How does a nanobody grip a site where an exposed strand lies between helices, and greasy side chains sit among charged ones? The strand offers backbone hydrogen bonds and the nonpolar groups offer packing, but any charge that gets covered gives up water and needs a partner in return. This is the problem posed by holo-[acyl-carrier-protein] synthase from Betaproteobacteria. All structures and outcomes here come from computer predictions, not measurements.

The target: MIFGIGTDAIEIARIEAAVTRHGERFIARILGPRERAVHARRAAQSRTRGTMYLATRFAGKEAIAKAIGLGMNAPMHWHAAEIVNTDSGKPEVVADSGLGAFLAERGLRLHVSVSDSETLALAYAVAEAV

The starting nanobody: QVQLVESGGGLVQAGGSLRLSCAASGSISNVINMGWYRQAPGKQRELVAAISSGGNTNYADSVKGRFTISRDNAKNTVYLQMNSLKPGDTAVYYCNLVKKVGNVLLAYWGQGTQVTVSS

Residues are numbered sequentially along each chain, not by an antibody scheme. At the start, the binder's CDR3 lies along the target strand, with Leu105 and Ala107 making backbone hydrogen bonds to target Ala95. Binder Asn96 hydrogen-bonds to target Arg34, while framework residues Tyr37 and Trp109 rest on target Pro33. Each round changes the best binder so far, called the template, and is judged against it.

Will changing Leu105 to Ile let the binder engage the target more strongly? Yes, much more strongly, by prediction. Both side chains lie against target Glu92 and Val94, and both residues keep the backbone bond to target Ala95. The only addition is that binder Leu106 now touches that alanine too. The contacts hardly explain so large a gain, but isoleucine branches at its beta carbon and favors extended backbone, so it may steady the strand pairing. Ile105 enters the template.

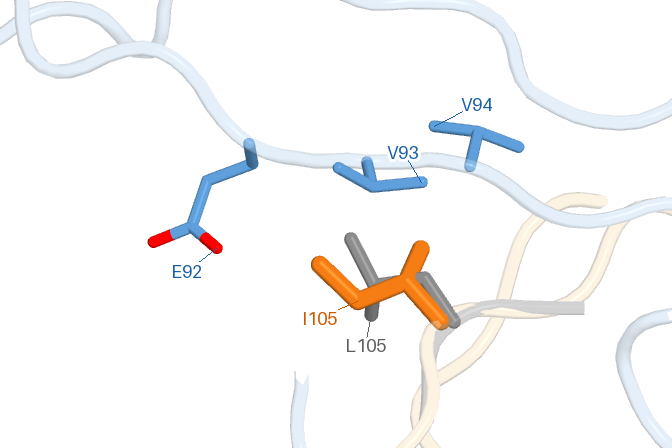
Leu105 to Ile beside target Glu92, Val93 and Val94, with the old side chain gray, the new one orange and target residues blue. The close-ups each come from a single predicted structure, whose polar contacts are dashed; the text follows the consensus of the predictions, so the two can differ.

After changing Lys100 to Arg, Asn103 to Phe and Ala107 to Ser together, how well does this binder bind? Probably better than before. Arg100 grazes target Glu92, where lysine had no lasting contact. Phe103 lies on target Arg109 and Val130, as asparagine did, but offers a broader nonpolar face. Ser107 keeps the backbone bond to target Ala95 and adds a hydrogen bond to target Arg34, which alanine's methyl cannot make. This round cannot apportion the credit, and all three changes join the template.

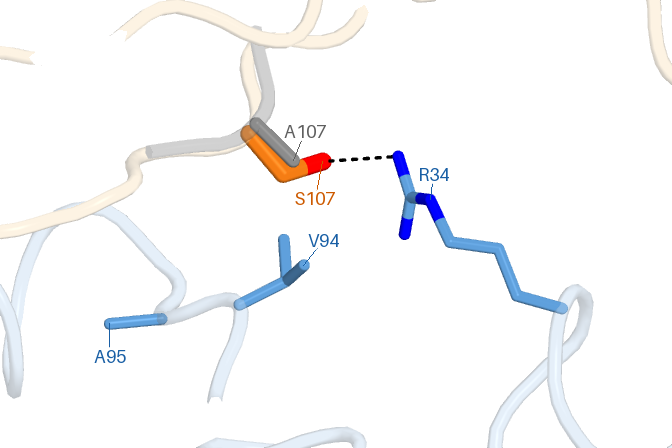
Ala107 to Ser, with target Arg34, Val94 and Ala95.

Briefly, what does Arg100 to Asp do to predicted binding? It impairs it greatly. The light touch on target Glu92 disappears, and a negative charge near that glutamate plausibly repels it. Elsewhere, binder Phe103 trades target Val130 for Ala104, while binder Leu47 and Leu106 lose contact with target Ala37 and Ala95, respectively. The template keeps Arg100.

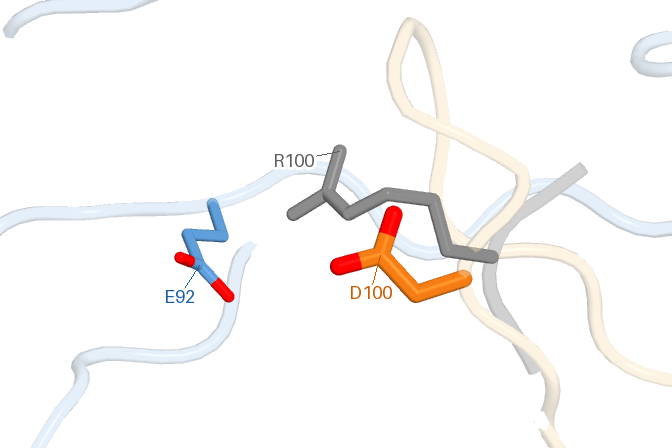
Arg100 to Asp, with target Glu92.

Is Val98 to Ile expected to give a stronger grip? No, about the same. Valine only brushes target Arg34 and Val94, and the longer isoleucine sits more fully against both. That extra contact brings no clear benefit, so filling this space seems to matter little. Val98 stays.

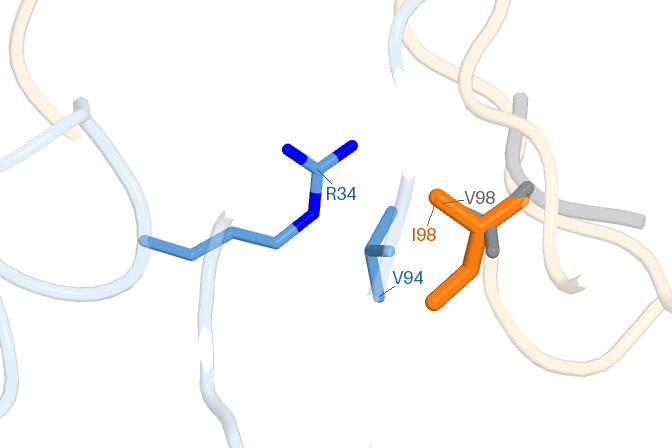
Val98 to Ile, with target Arg34 and Val94.

After Asn96 to Tyr, how well does the binder hold on? Probably far less well than before. Asparagine hydrogen-bonds to target Arg34, whereas tyrosine scarcely reaches it, and binder Ser107 loses its bond to the arginine as well. New contacts, including a salt bridge from binder Arg100 to target Glu92, do not compensate. The bulky ring likely disrupts a small polar arrangement around the target's charge. The template retains Asn96.

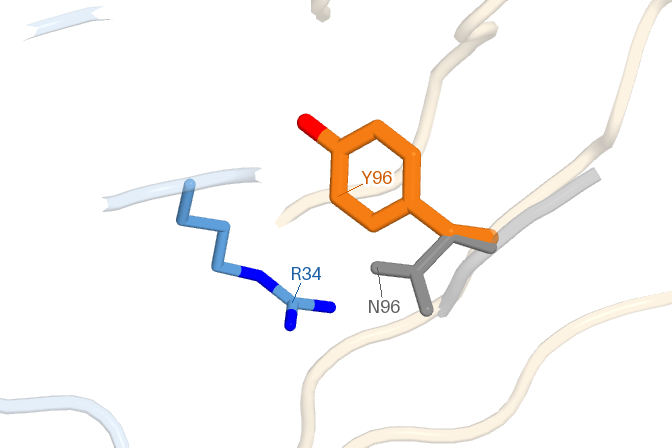
Asn96 to Tyr, with target Arg34.

In short, what is the modelled effect of Val104 to Trp? Essentially none. Valine contacts target Leu103, while tryptophan spreads over Ala104, Gly107 and Leu108 too and hydrogen-bonds to the Leu108 backbone. Binder Arg100 also forms a salt bridge with target Glu92. However, binder Leu106 comes away from target Ala95 and Gly100, so the gains may be offset next door. Val104 remains.

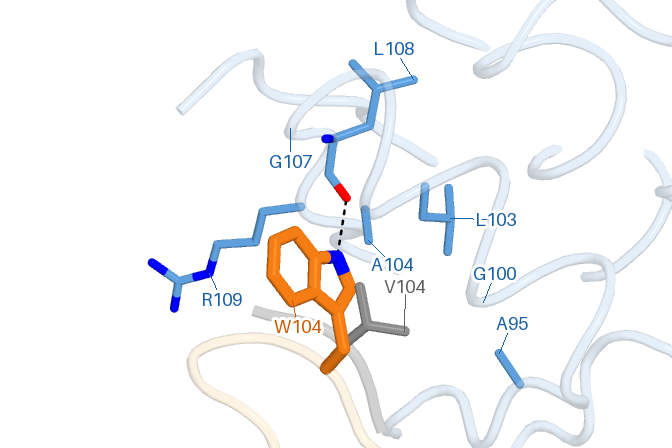
Val104 to Trp, with target residues including Leu103, Ala104, Gly107 and Leu108.

Will Arg100 to Phe make the binder engage more strongly? No, less strongly in the model. The ring finds no stable partner, and the glancing contact with target Glu92 is gone. Since a neutral residue costs something and a negative one costs more, arginine probably contributes by attracting that glutamate, even without a steady salt bridge. Arg100 is kept.

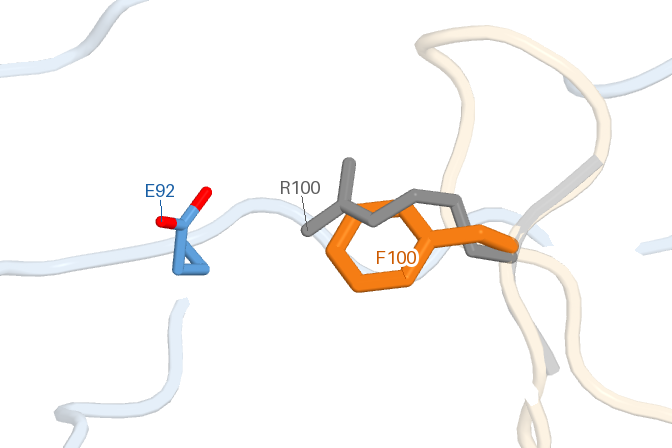
Arg100 to Phe, with target Glu92.

With Ser107 changed to Arg, how well does the nanobody bind? Probably less well than before. Arginine preserves the backbone bond to target Ala95 and reaches much further, forming a salt bridge with target Glu82, bonding to the backbone of His79 and touching Val94 and Asp96. But it gives up serine's hydrogen bond to target Arg34 and brings a like charge into that neighborhood, which may outweigh the additions. Ser107 stays in the template.

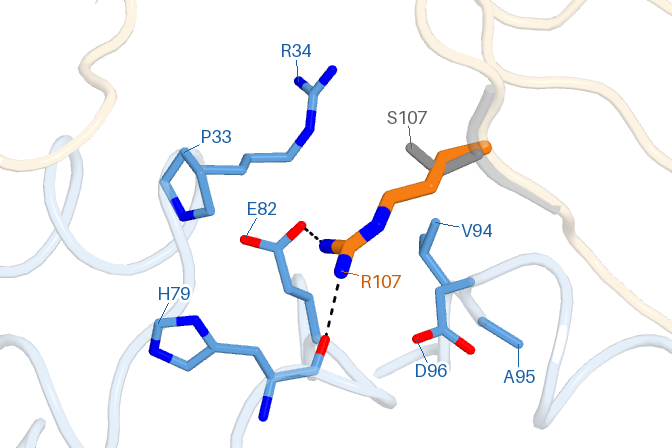
Ser107 to Arg, with target residues including Arg34, His79, Glu82, Val94, Ala95 and Asp96.

Briefly, how does Leu106 to Ile affect computed binding? It improves it. Leucine touches target Ala95 and Gly100, and isoleucine only the glycine, but the neighbors settle differently. Binder Ser107 gains a backbone hydrogen bond with target Ser97, binder Tyr108 rests on that same serine, and binder Val104 reaches target Ala104. Binder Leu47 and Ile105 let go of target Ala37 and Glu92, respectively. Beta branching may again favor an extended shape, here lengthening the backbone pairing. Ile106 is carried forward.

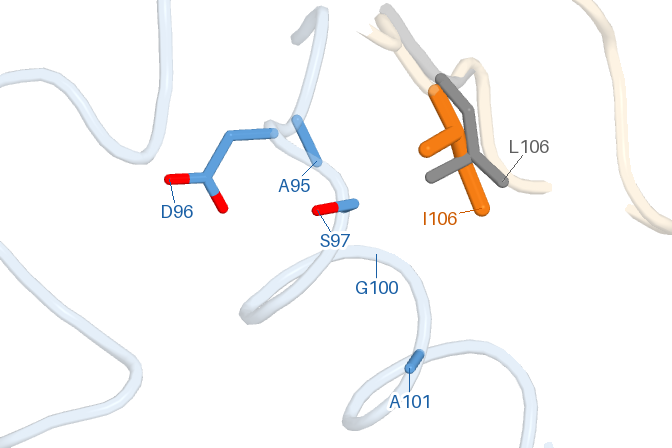
Leu106 to Ile, with target Ala95, Asp96, Ser97, Gly100 and Ala101.

Does Phe103 to Trp strengthen the predicted interaction? No, it is about as strong. The larger ring covers the same target residues, Arg109 and Val130, and finds no new partner. Phenylalanine apparently supplies all the surface this spot can use, and it remains in the template.

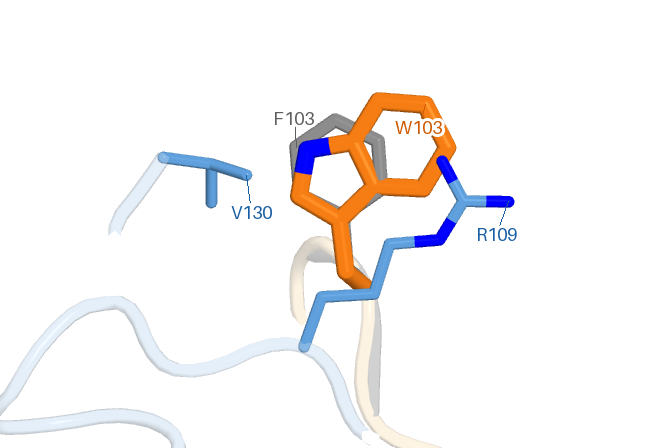
Phe103 to Trp, with target Arg109 and Val130.

After Ile106 to Arg, how well does this binder bind? Probably much less well than before. Arginine still lies on target Gly100 and adds a hydrogen bond to the backbone of target Ser97. Yet the contacts that arrived with isoleucine vanish: binder Ser107 and Tyr108 leave target Ser97, and binder Val104 leaves target Ala104. That resembles the arrangement with leucine, now with the likely added cost of a charge against the helix. Ile106 is retained.

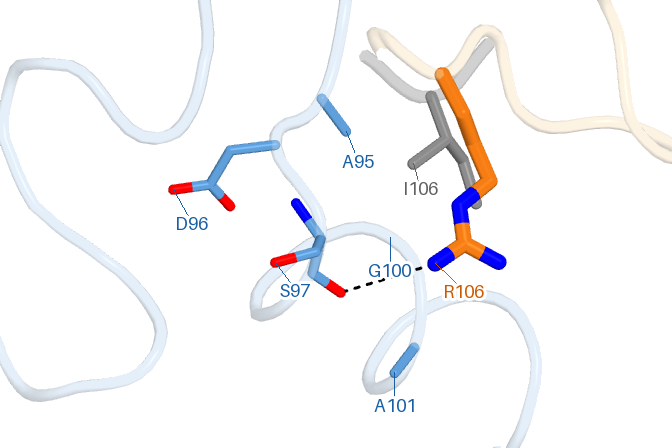
Ile106 to Arg, with target Ala95, Asp96, Ser97, Gly100 and Ala101.

In brief, what does Ile106 to Val mean for predicted binding? No real difference. Valine also sits on target Gly100 and preserves the neighbors' contacts with target Ser97, although binder Val104 slips off target Ala104. This supports the idea that a nonpolar, beta-branched shape matters more here than length. The template is unchanged.

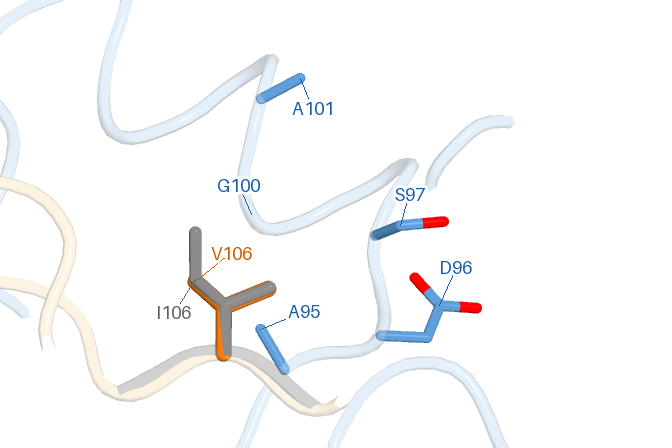
Ile106 to Val, with target Ala95, Asp96, Ser97, Gly100 and Ala101.

Will Val31 to Ile, Asn56 to Ser and Phe103 to His together tighten the hold? No, it is expected to be about as tight. Positions 31 in CDR1 and 56 in CDR2 make no lasting target contact before or after. Histidine meets target Arg109 and Val130 just as phenylalanine does, suggesting that a smaller, more polar ring can serve, though it is not tested alone. None of the three is adopted.

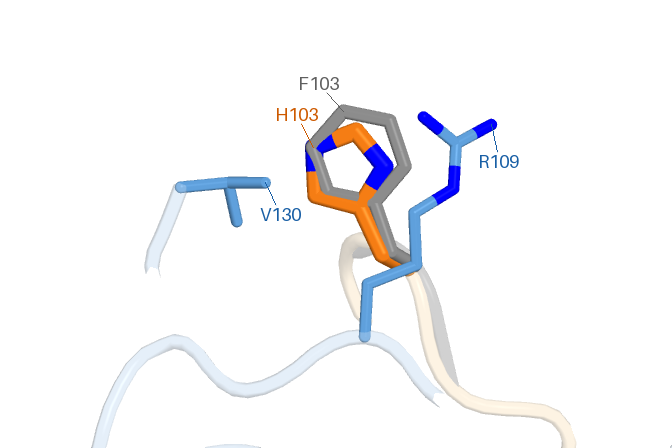
Phe103 to His, with target Arg109 and Val130.

Following Ser107 to Gly, how well does the binder bind? Probably less well than before. Glycine keeps the backbone bond to target Ala95 but loses both the hydrogen bond to target Arg34 and the backbone bond to target Ser97. The missing hydroxyl and a floppier backbone could each contribute. Ser107 stays.

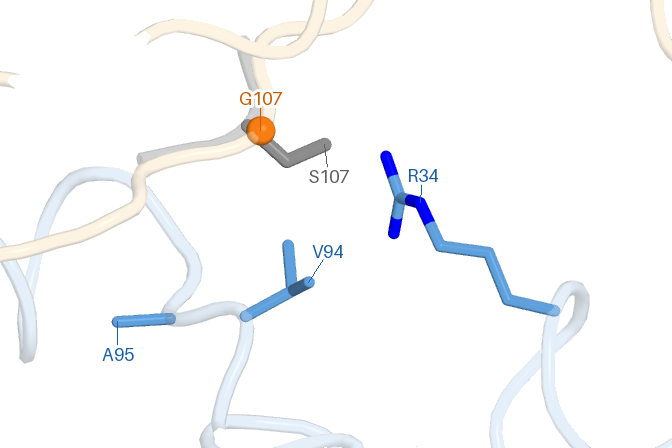
Ser107 to Gly, with target Arg34, Val94 and Ala95.

Briefly, what comes of Val104 to Leu? No appreciable effect on modelled binding. Both side chains rest on target Leu103 and Ala104. Taken with the tryptophan result, this suggests a patch that accepts nonpolar side chains of various sizes without rewarding bulk. The template keeps Val104.

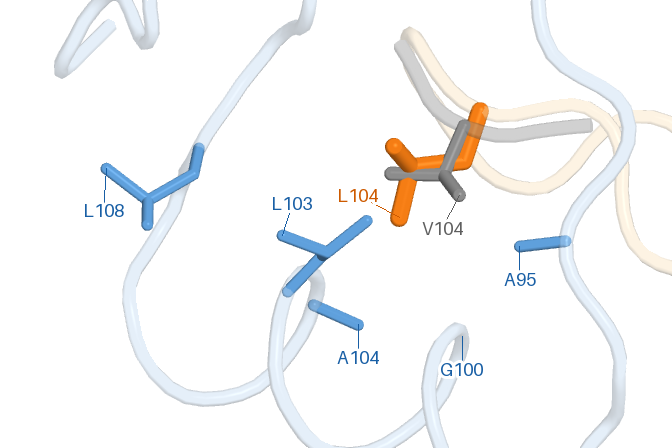
Val104 to Leu, with target residues including Leu103 and Ala104.

Will Val98 to Arg let the binder engage more strongly? No, far less strongly, according to the prediction. Arginine lies on target Val94 but puts its positive charge close to target Arg34, which valine merely skims. Binder Arg45 gains a backbone hydrogen bond to target Arg36, while binder Val104 loses target Ala104. Since the uncharged isoleucine is tolerated here, repulsion is the likeliest cause. Val98 is kept.

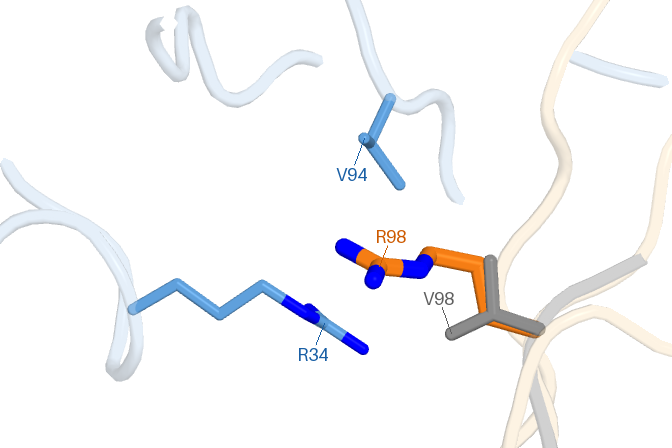
Val98 to Arg, with target Arg34 and Val94.

Which design comes out best overall? It is the template carrying Lys100 to Arg, Asn103 to Phe, Leu105 to Ile, Leu106 to Ile and Ala107 to Ser. It is predicted to bind far better than the start, with a confidently modelled interface.

Its sequence: QVQLVESGGGLVQAGGSLRLSCAASGSISNVINMGWYRQAPGKQRELVAAISSGGNTNYADSVKGRFTISRDNAKNTVYLQMNSLKPGDTAVYYCNLVKRVGFVIISYWGQGTQVTVSS

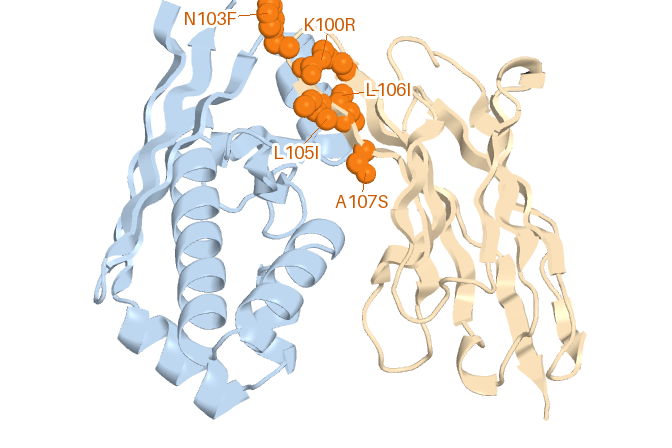
The whole final complex, with the target pale blue, the binder pale orange and side chains that differ from the start as orange spheres.

So what does this target want from a binder? The predictions favor a CDR3 whose backbone pairs with target Ala95 and Ser97, supported by nonpolar, beta-branched residues: Ile at binder position 105, and Ile or Val at 106. They favor small polar partners for target Arg34, namely binder Asn96 and Ser107, and a positive residue at binder 100 near target Glu92. Size matters less for the ring at binder 103 and the nonpolar residues at 98 and 104. The framework completes the interface, with Tyr37, Arg45 and Trp109 on target Pro33, though these positions are never varied.

The predictions argue against arginine at binder 98, 106 or 107, aspartate or phenylalanine at 100, a bulky ring at 96 and glycine at 107. Extra contacts bring no computed advantage when they cost the backbone pairing or the hydrogen bonds to target Arg34.